# Design review: a nanobody against a BRCT domain-containing protein

The target is a BRCT domain-containing protein from Pseudomonadaceae: MQPLRFIYQDAKDEVREWVIPRWTENTRYIQGRSEHDSLPRTFRKDRVLEYLEGAEQLLFDLAEPAPEPAPRAQLDSRPQILFTGFKSADRARLESKATEHGFRVMKNPGKSLVVLCIGYNAGPTKVEAARESGAFVVTEEQLDHLLLTGEVQC

The starting nanobody, numbered sequentially like the target, is: QVQLVESGGGLVQPGGSLRLSCAASGSIFGESESGWYRQAPGKQRELVAHITDRGRTKYADSVKGRFTISRDNAKNTVYLQMNSLKPEDTAVYYCNEKRVYGLGGSDLSGIMLDSWGQGTQVTVSS

All structures and outcomes here are computed predictions, untested by experiment.

## CDR2 and CDR3 contacts

The first variant combines T52N and G102F. Binder Thr52 rests on target Thr27, while binder Gly102 grazes target Ser77, Arg78 and Pro79. The variant is predicted to perform on par with the starting design, which remains the template for further replacements. Asn52 keeps the threonine's contact. The pose shifts and Phe102 takes over target Tyr29 and Thr42 from binder Leu103, suggesting an exchange of packing with little net gain.

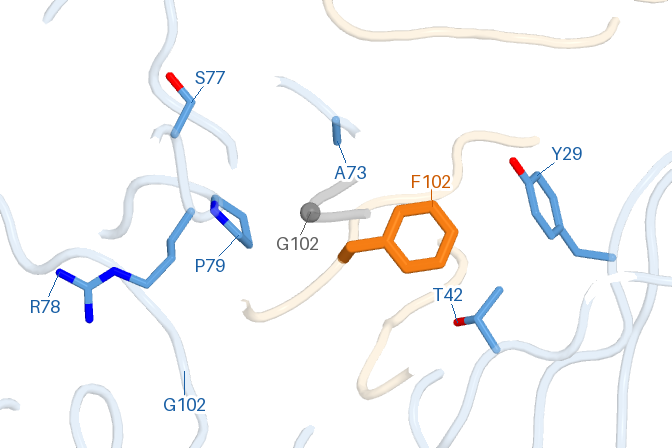
G102F, with the old residue gray, the new one orange and target residues, including Tyr29, Thr42 and Pro79, blue. Dashes in these pictures mark polar contacts in a single prediction; the text goes by what most predictions agree on, which may be fewer bonds.

G105R and L113I both lie in CDR3, where Gly105 has no lasting contact and Leu113 sits against target Phe136 and Leu146. The pair enhances predicted affinity and enters the template. Ile113 keeps the same partners, and Arg105 only brushes target Ala11. Isoleucine may fit this hydrophobic patch better, or arginine may contribute useful charge, but neither is tested alone.

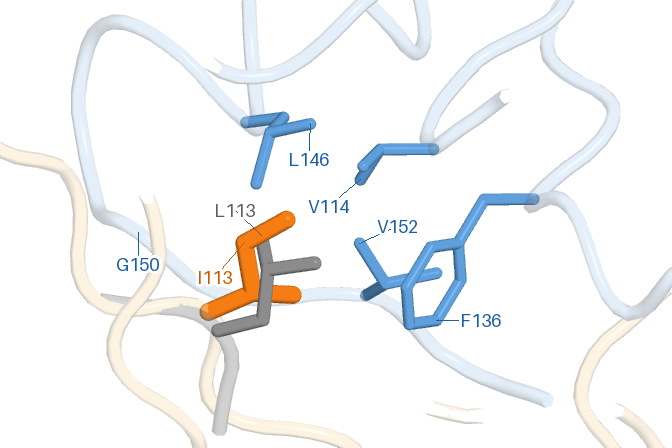
L113I beside target Phe136 and Leu146.

## Around target Val114 and Phe136

F29W enlarges a CDR1 ring that lies against target Ser112. This replacement sharply lowers predicted affinity. Trp29 meets target Val114 instead and the pose moves, so the larger ring may be hard to accommodate without disturbing the rest of the interface.

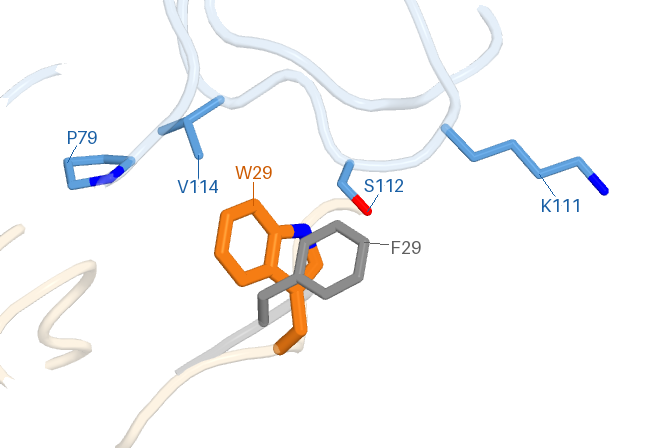
F29W near target Ser112 and Val114.

I113G removes the binder side chain touching target Phe136 and Leu146. The complex is expected to hold together far less tightly than with the template. No reliable pose emerges. Glycine plausibly both uncovers the hydrophobic patch and loosens CDR3.

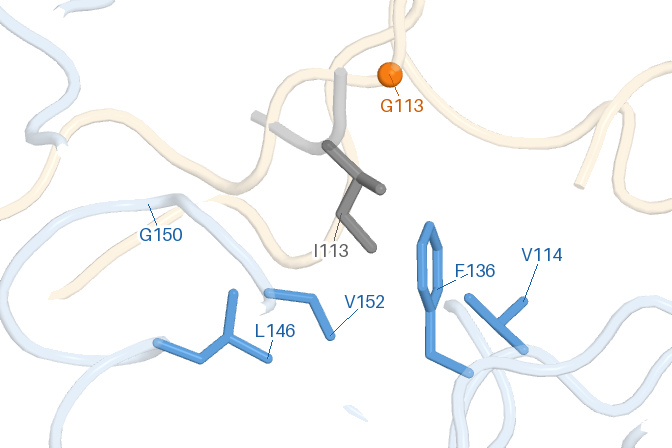
I113G with target Phe136, Leu146 and Val152.

H50M and Y101M replace two binder rings: His50 in CDR2, against target Phe60, and Tyr101 in CDR3, against target Pro79 and Val114. With both methionines in place, the binder is predicted to fall far short of the template. Its placement is uncertain. Flexible chains may substitute poorly for flat rings, though either replacement could be responsible.

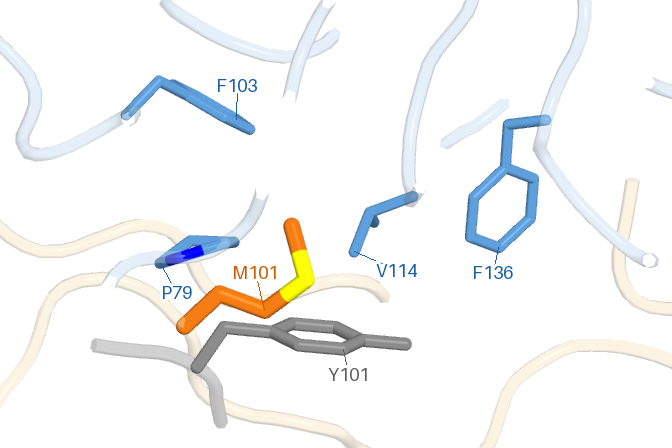
Y101M with target Pro79, Val114 and Phe136.

Y101F removes just the hydroxyl from that tyrosine on target Pro79 and Val114. Once it is introduced, the nanobody becomes a much weaker binder in the model. Phe101 retains both partners, while binder Lys98 loses target Phe60. The hydroxyl seems to matter, but the contacts do not show why.

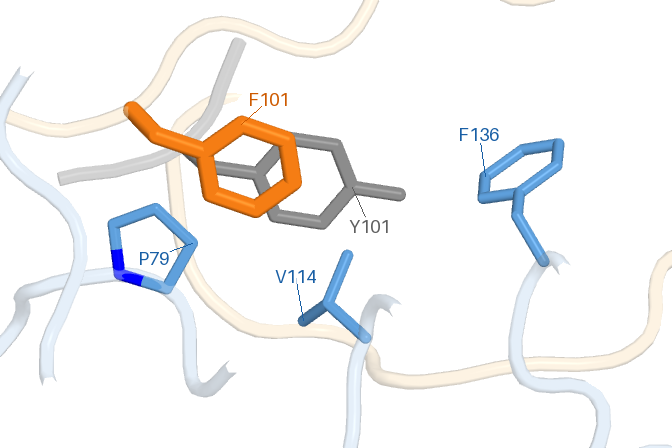
Y101F against target Pro79, Val114 and Phe136.

## Along CDR3

S109L puts a hydrophobic side chain where the binder's serine has no stable partner. Against the target, this variant is predicted to perform far worse than the template. Leu109 scarcely reaches target His101, and binder Asp114 stops packing against target Glu151. The added bulk may disturb the loop without finding a pocket.

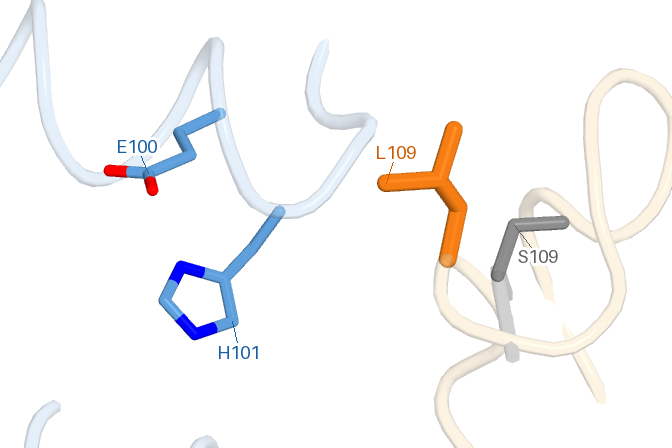
S109L near target Glu100 and His101.

K98Y and L108I come together. Binder Lys98 lies along target Glu25, Asn26 and Phe60, and binder Leu108 against target Arg41 and Phe43. The replacements greatly reduce predicted affinity, and the complex cannot be modelled with confidence. Losing a positive charge beside the glutamate is one possible cause, and branching nearer the backbone at position 108 is another.

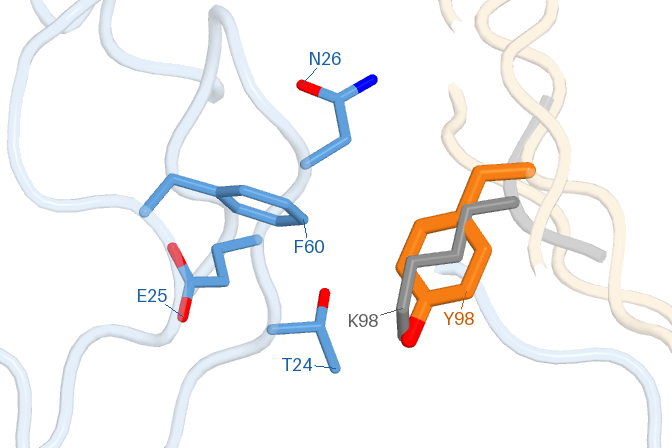
K98Y with target Glu25, Asn26 and Phe60.

V100W enlarges the binder valine that touches target Tyr29. The effect is a steep drop in computed affinity. There is no dependable pose to inspect, but tryptophan may simply be too large for the space.

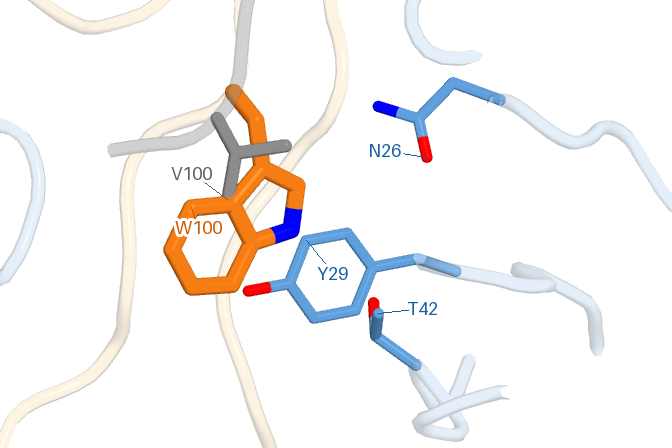
V100W with target Asn26, Tyr29 and Thr42.

## The edges of CDR2 and CDR1

K58P replaces a CDR2 lysine that hydrogen-bonds to the backbone of target Leu59. The variant is expected to bind less tightly than the template. Pro58 makes no persistent contact, although framework Tyr37 now touches that leucine. Proline cannot donate a hydrogen bond and also constrains the backbone, either of which could explain the loss.

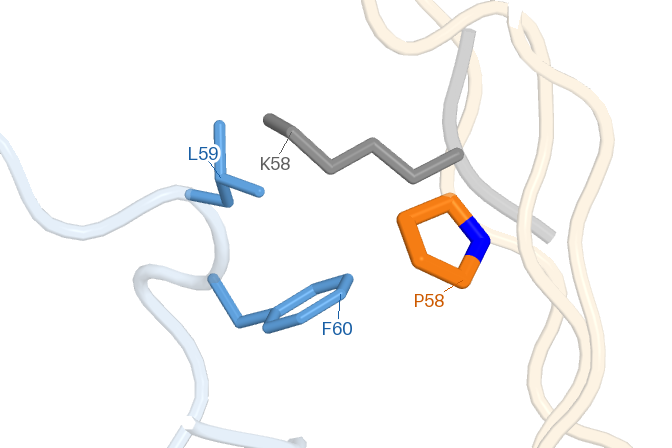
K58P beside target Leu59 and Phe60.

I28S makes a CDR1 residue with no regular target contact smaller and polar. With it in place, the nanobody is predicted to outbind the template, and the replacement is kept. Ser28 also stays clear of the target, but CDR3 gains contacts: Asp107 bonds to the backbone of target Ala11, Leu108 pairs its backbone with target Thr42, and Ile113 reaches target Phe103. Binder Lys98 and Val100 lose some packing. The benefit appears indirect, perhaps through loop conformation.

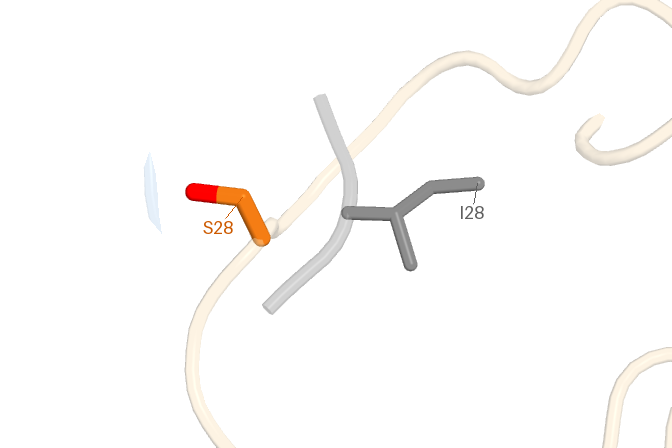
I28S, with no target residue near enough to draw.

## CDR3 beside target Asp10 and Glu151

D107E and D114L alter two binder acids. Asp107 forms a salt bridge with target Arg47 and touches target Asp10 and Ala11. Asp114 sits against target Glu151 and pairs its backbone with target Gly150 and Val152. Once both are replaced, predicted binding weakens. Leu114 keeps the backbone bonds, but Glu107 trades the salt bridge for bonds to target Tyr8 and Thr42, and binder Leu108 loses target Tyr8, Trp18 and Thr42. The longer acid may displace its neighbour, though its effect is not isolated.

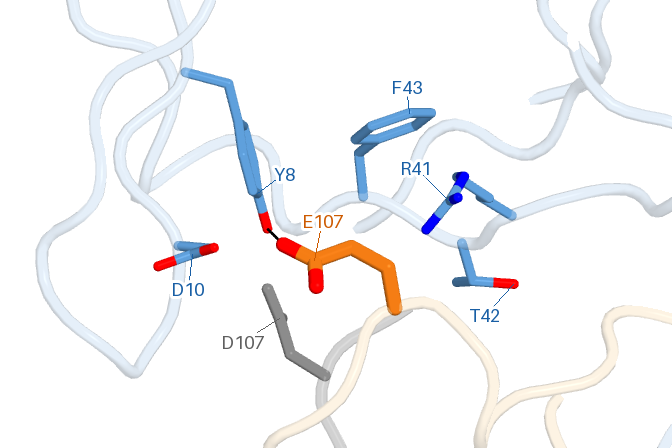
D107E, with the old binder laid onto the new pose, near target Tyr8, Asp10 and Thr42.

D114T changes only the binder aspartate beside target Glu151. This variant is predicted to perform better than the template and takes its place. Thr114 preserves the backbone pairing, and binder Lys98 gains hydrogen bonds to target Thr24 and the Glu25 backbone, while some other contacts lapse. Relief of charge repulsion is a likely contributor. Leucine removes the charge too, but its shape or the accompanying D107E may have outweighed that benefit.

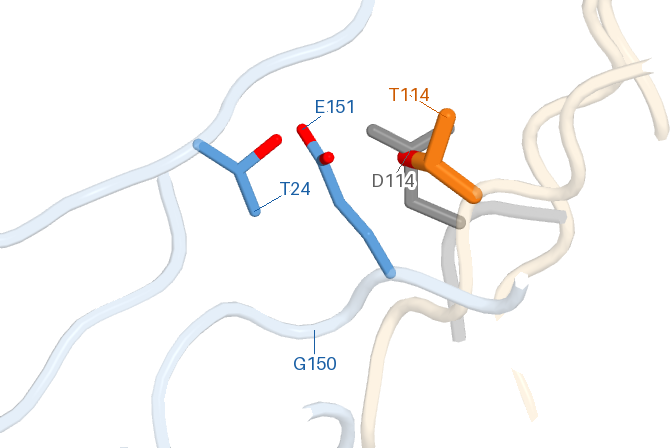
D114T near target Thr24, Gly150 and Glu151.

## Around target Ser77 and Tyr29

E31P and G102S replace binder Glu31, which has no steady partner in this template, and binder Gly102, whose backbone bonds to target Ser77. Together they strongly reduce modelled affinity. Pro31 finds no partner, Ser102 only skims the target serine, and binder Gln1 and Val2 lose contacts with target Arg131 and Phe136. Both replacements restrict backbone freedom, so either could distort its loop.

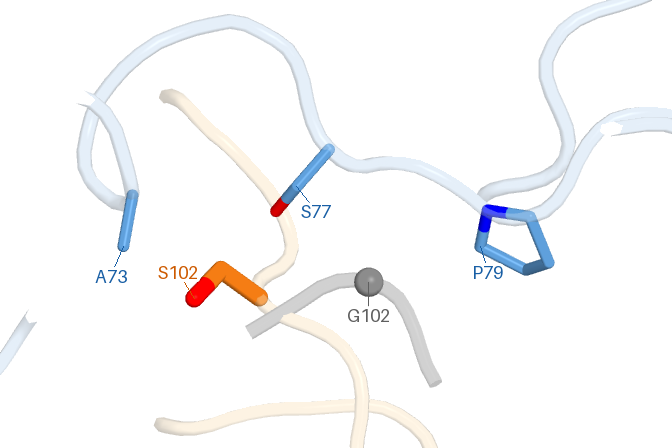
G102S near target Ala73, Ser77 and Pro79.

G102Y and T114L change the same glycine at target Ser77 and the binder threonine paired with target Gly150 and Val152. The result is much lower predicted affinity. Tyr102 packs against and hydrogen-bonds to target Tyr29, which binder Leu103 gives up. Leu114 touches target Glu151 but loses the Gly150 bond. The new packing may not repay the lost backbone bonds, and the cost cannot be assigned to one replacement.

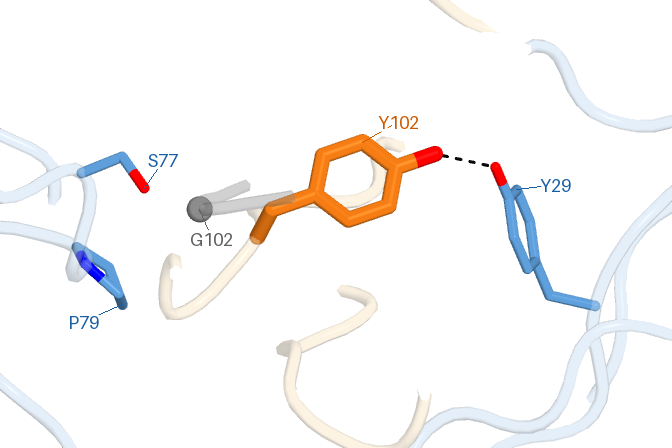
G102Y with target Tyr29, Ser77 and Pro79.

E31Y puts a ring in place of the unengaged CDR1 glutamate. The modelled complex is less tight than the template's. Tyr31 bonds to target Arg28 and lies against it and Tyr29, but binder Val100 loses that tyrosine and binder Ser109 loses its bond to target Thr42. CDR1 seems to gain at the expense of CDR3.

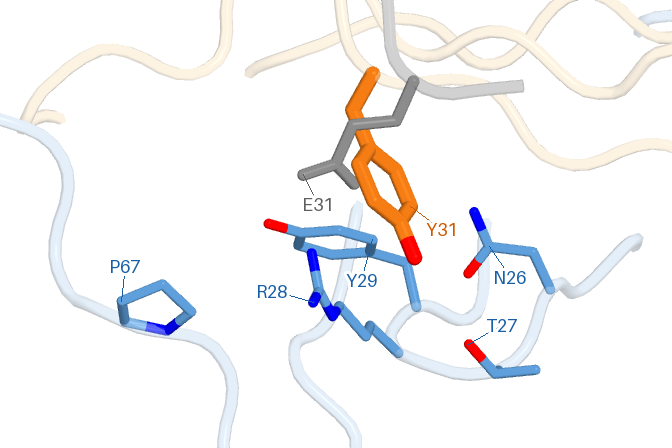
E31Y beside target Arg28 and Tyr29.

G110Y adds a ring to a CDR3 glycine whose backbone bonds to target Gln31 and Thr42. With it in place, the binder is predicted to underperform the template. Tyr110 packs against target Tyr29 and Thr42 and keeps the Thr42 bond, but the Gln31 bond disappears, as does the bond from binder Lys98 to target Thr24. Glycine probably allows a closer approach.

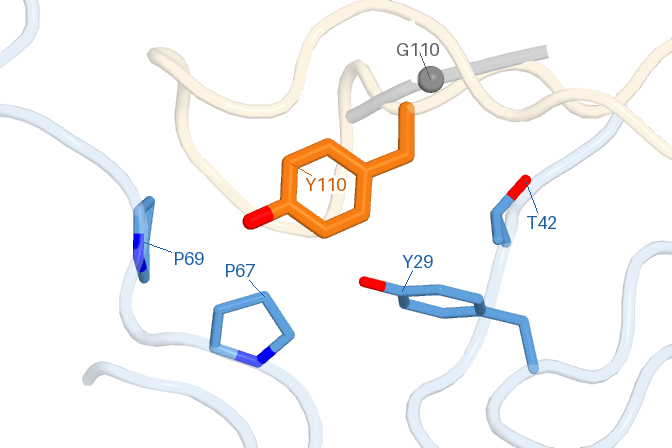
G110Y near target Tyr29, Thr42 and Pro67.

## The whole interface

The best design carries I28S, G105R, L113I and D114T, and is predicted to bind far better than the starting nanobody: QVQLVESGGGLVQPGGSLRLSCAASGSSFGESESGWYRQAPGKQRELVAHITDRGRTKYADSVKGRFTISRDNAKNTVYLQMNSLKPEDTAVYYCNEKRVYGLGRSDLSGIMITSWGQGTQVTVSS

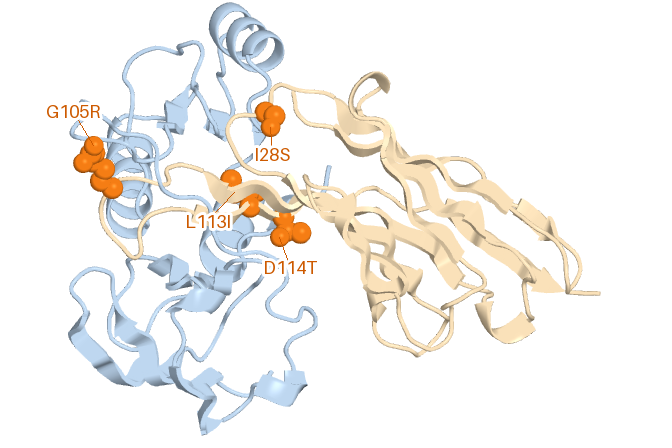
The final complex, with the target pale blue, the binder pale orange and the changed side chains as orange spheres.

The predictions favor an interface carried mainly by CDR3. They prefer tyrosine, hydroxyl included, at binder position 101, a compact valine at 100, and an aliphatic side chain such as isoleucine at 113 for target Phe136 and Leu146. At 114, neutral threonine is preferred to aspartate beside target Glu151. Binder Lys98, Asp107 and Leu108 appear worth keeping for their polar contacts and packing, although each is changed only alongside another residue. Outside CDR3, the predictions favor a small polar serine at 28, phenylalanine at 29 and lysine at 58.

They disfavor extra bulk at binder positions 29, 100, 109 and 110, and offer no reason to replace glycine at 102. New aromatic rings against target Tyr29 bring no predicted gain in any variant, and each comes with the loss of existing CDR3 contacts.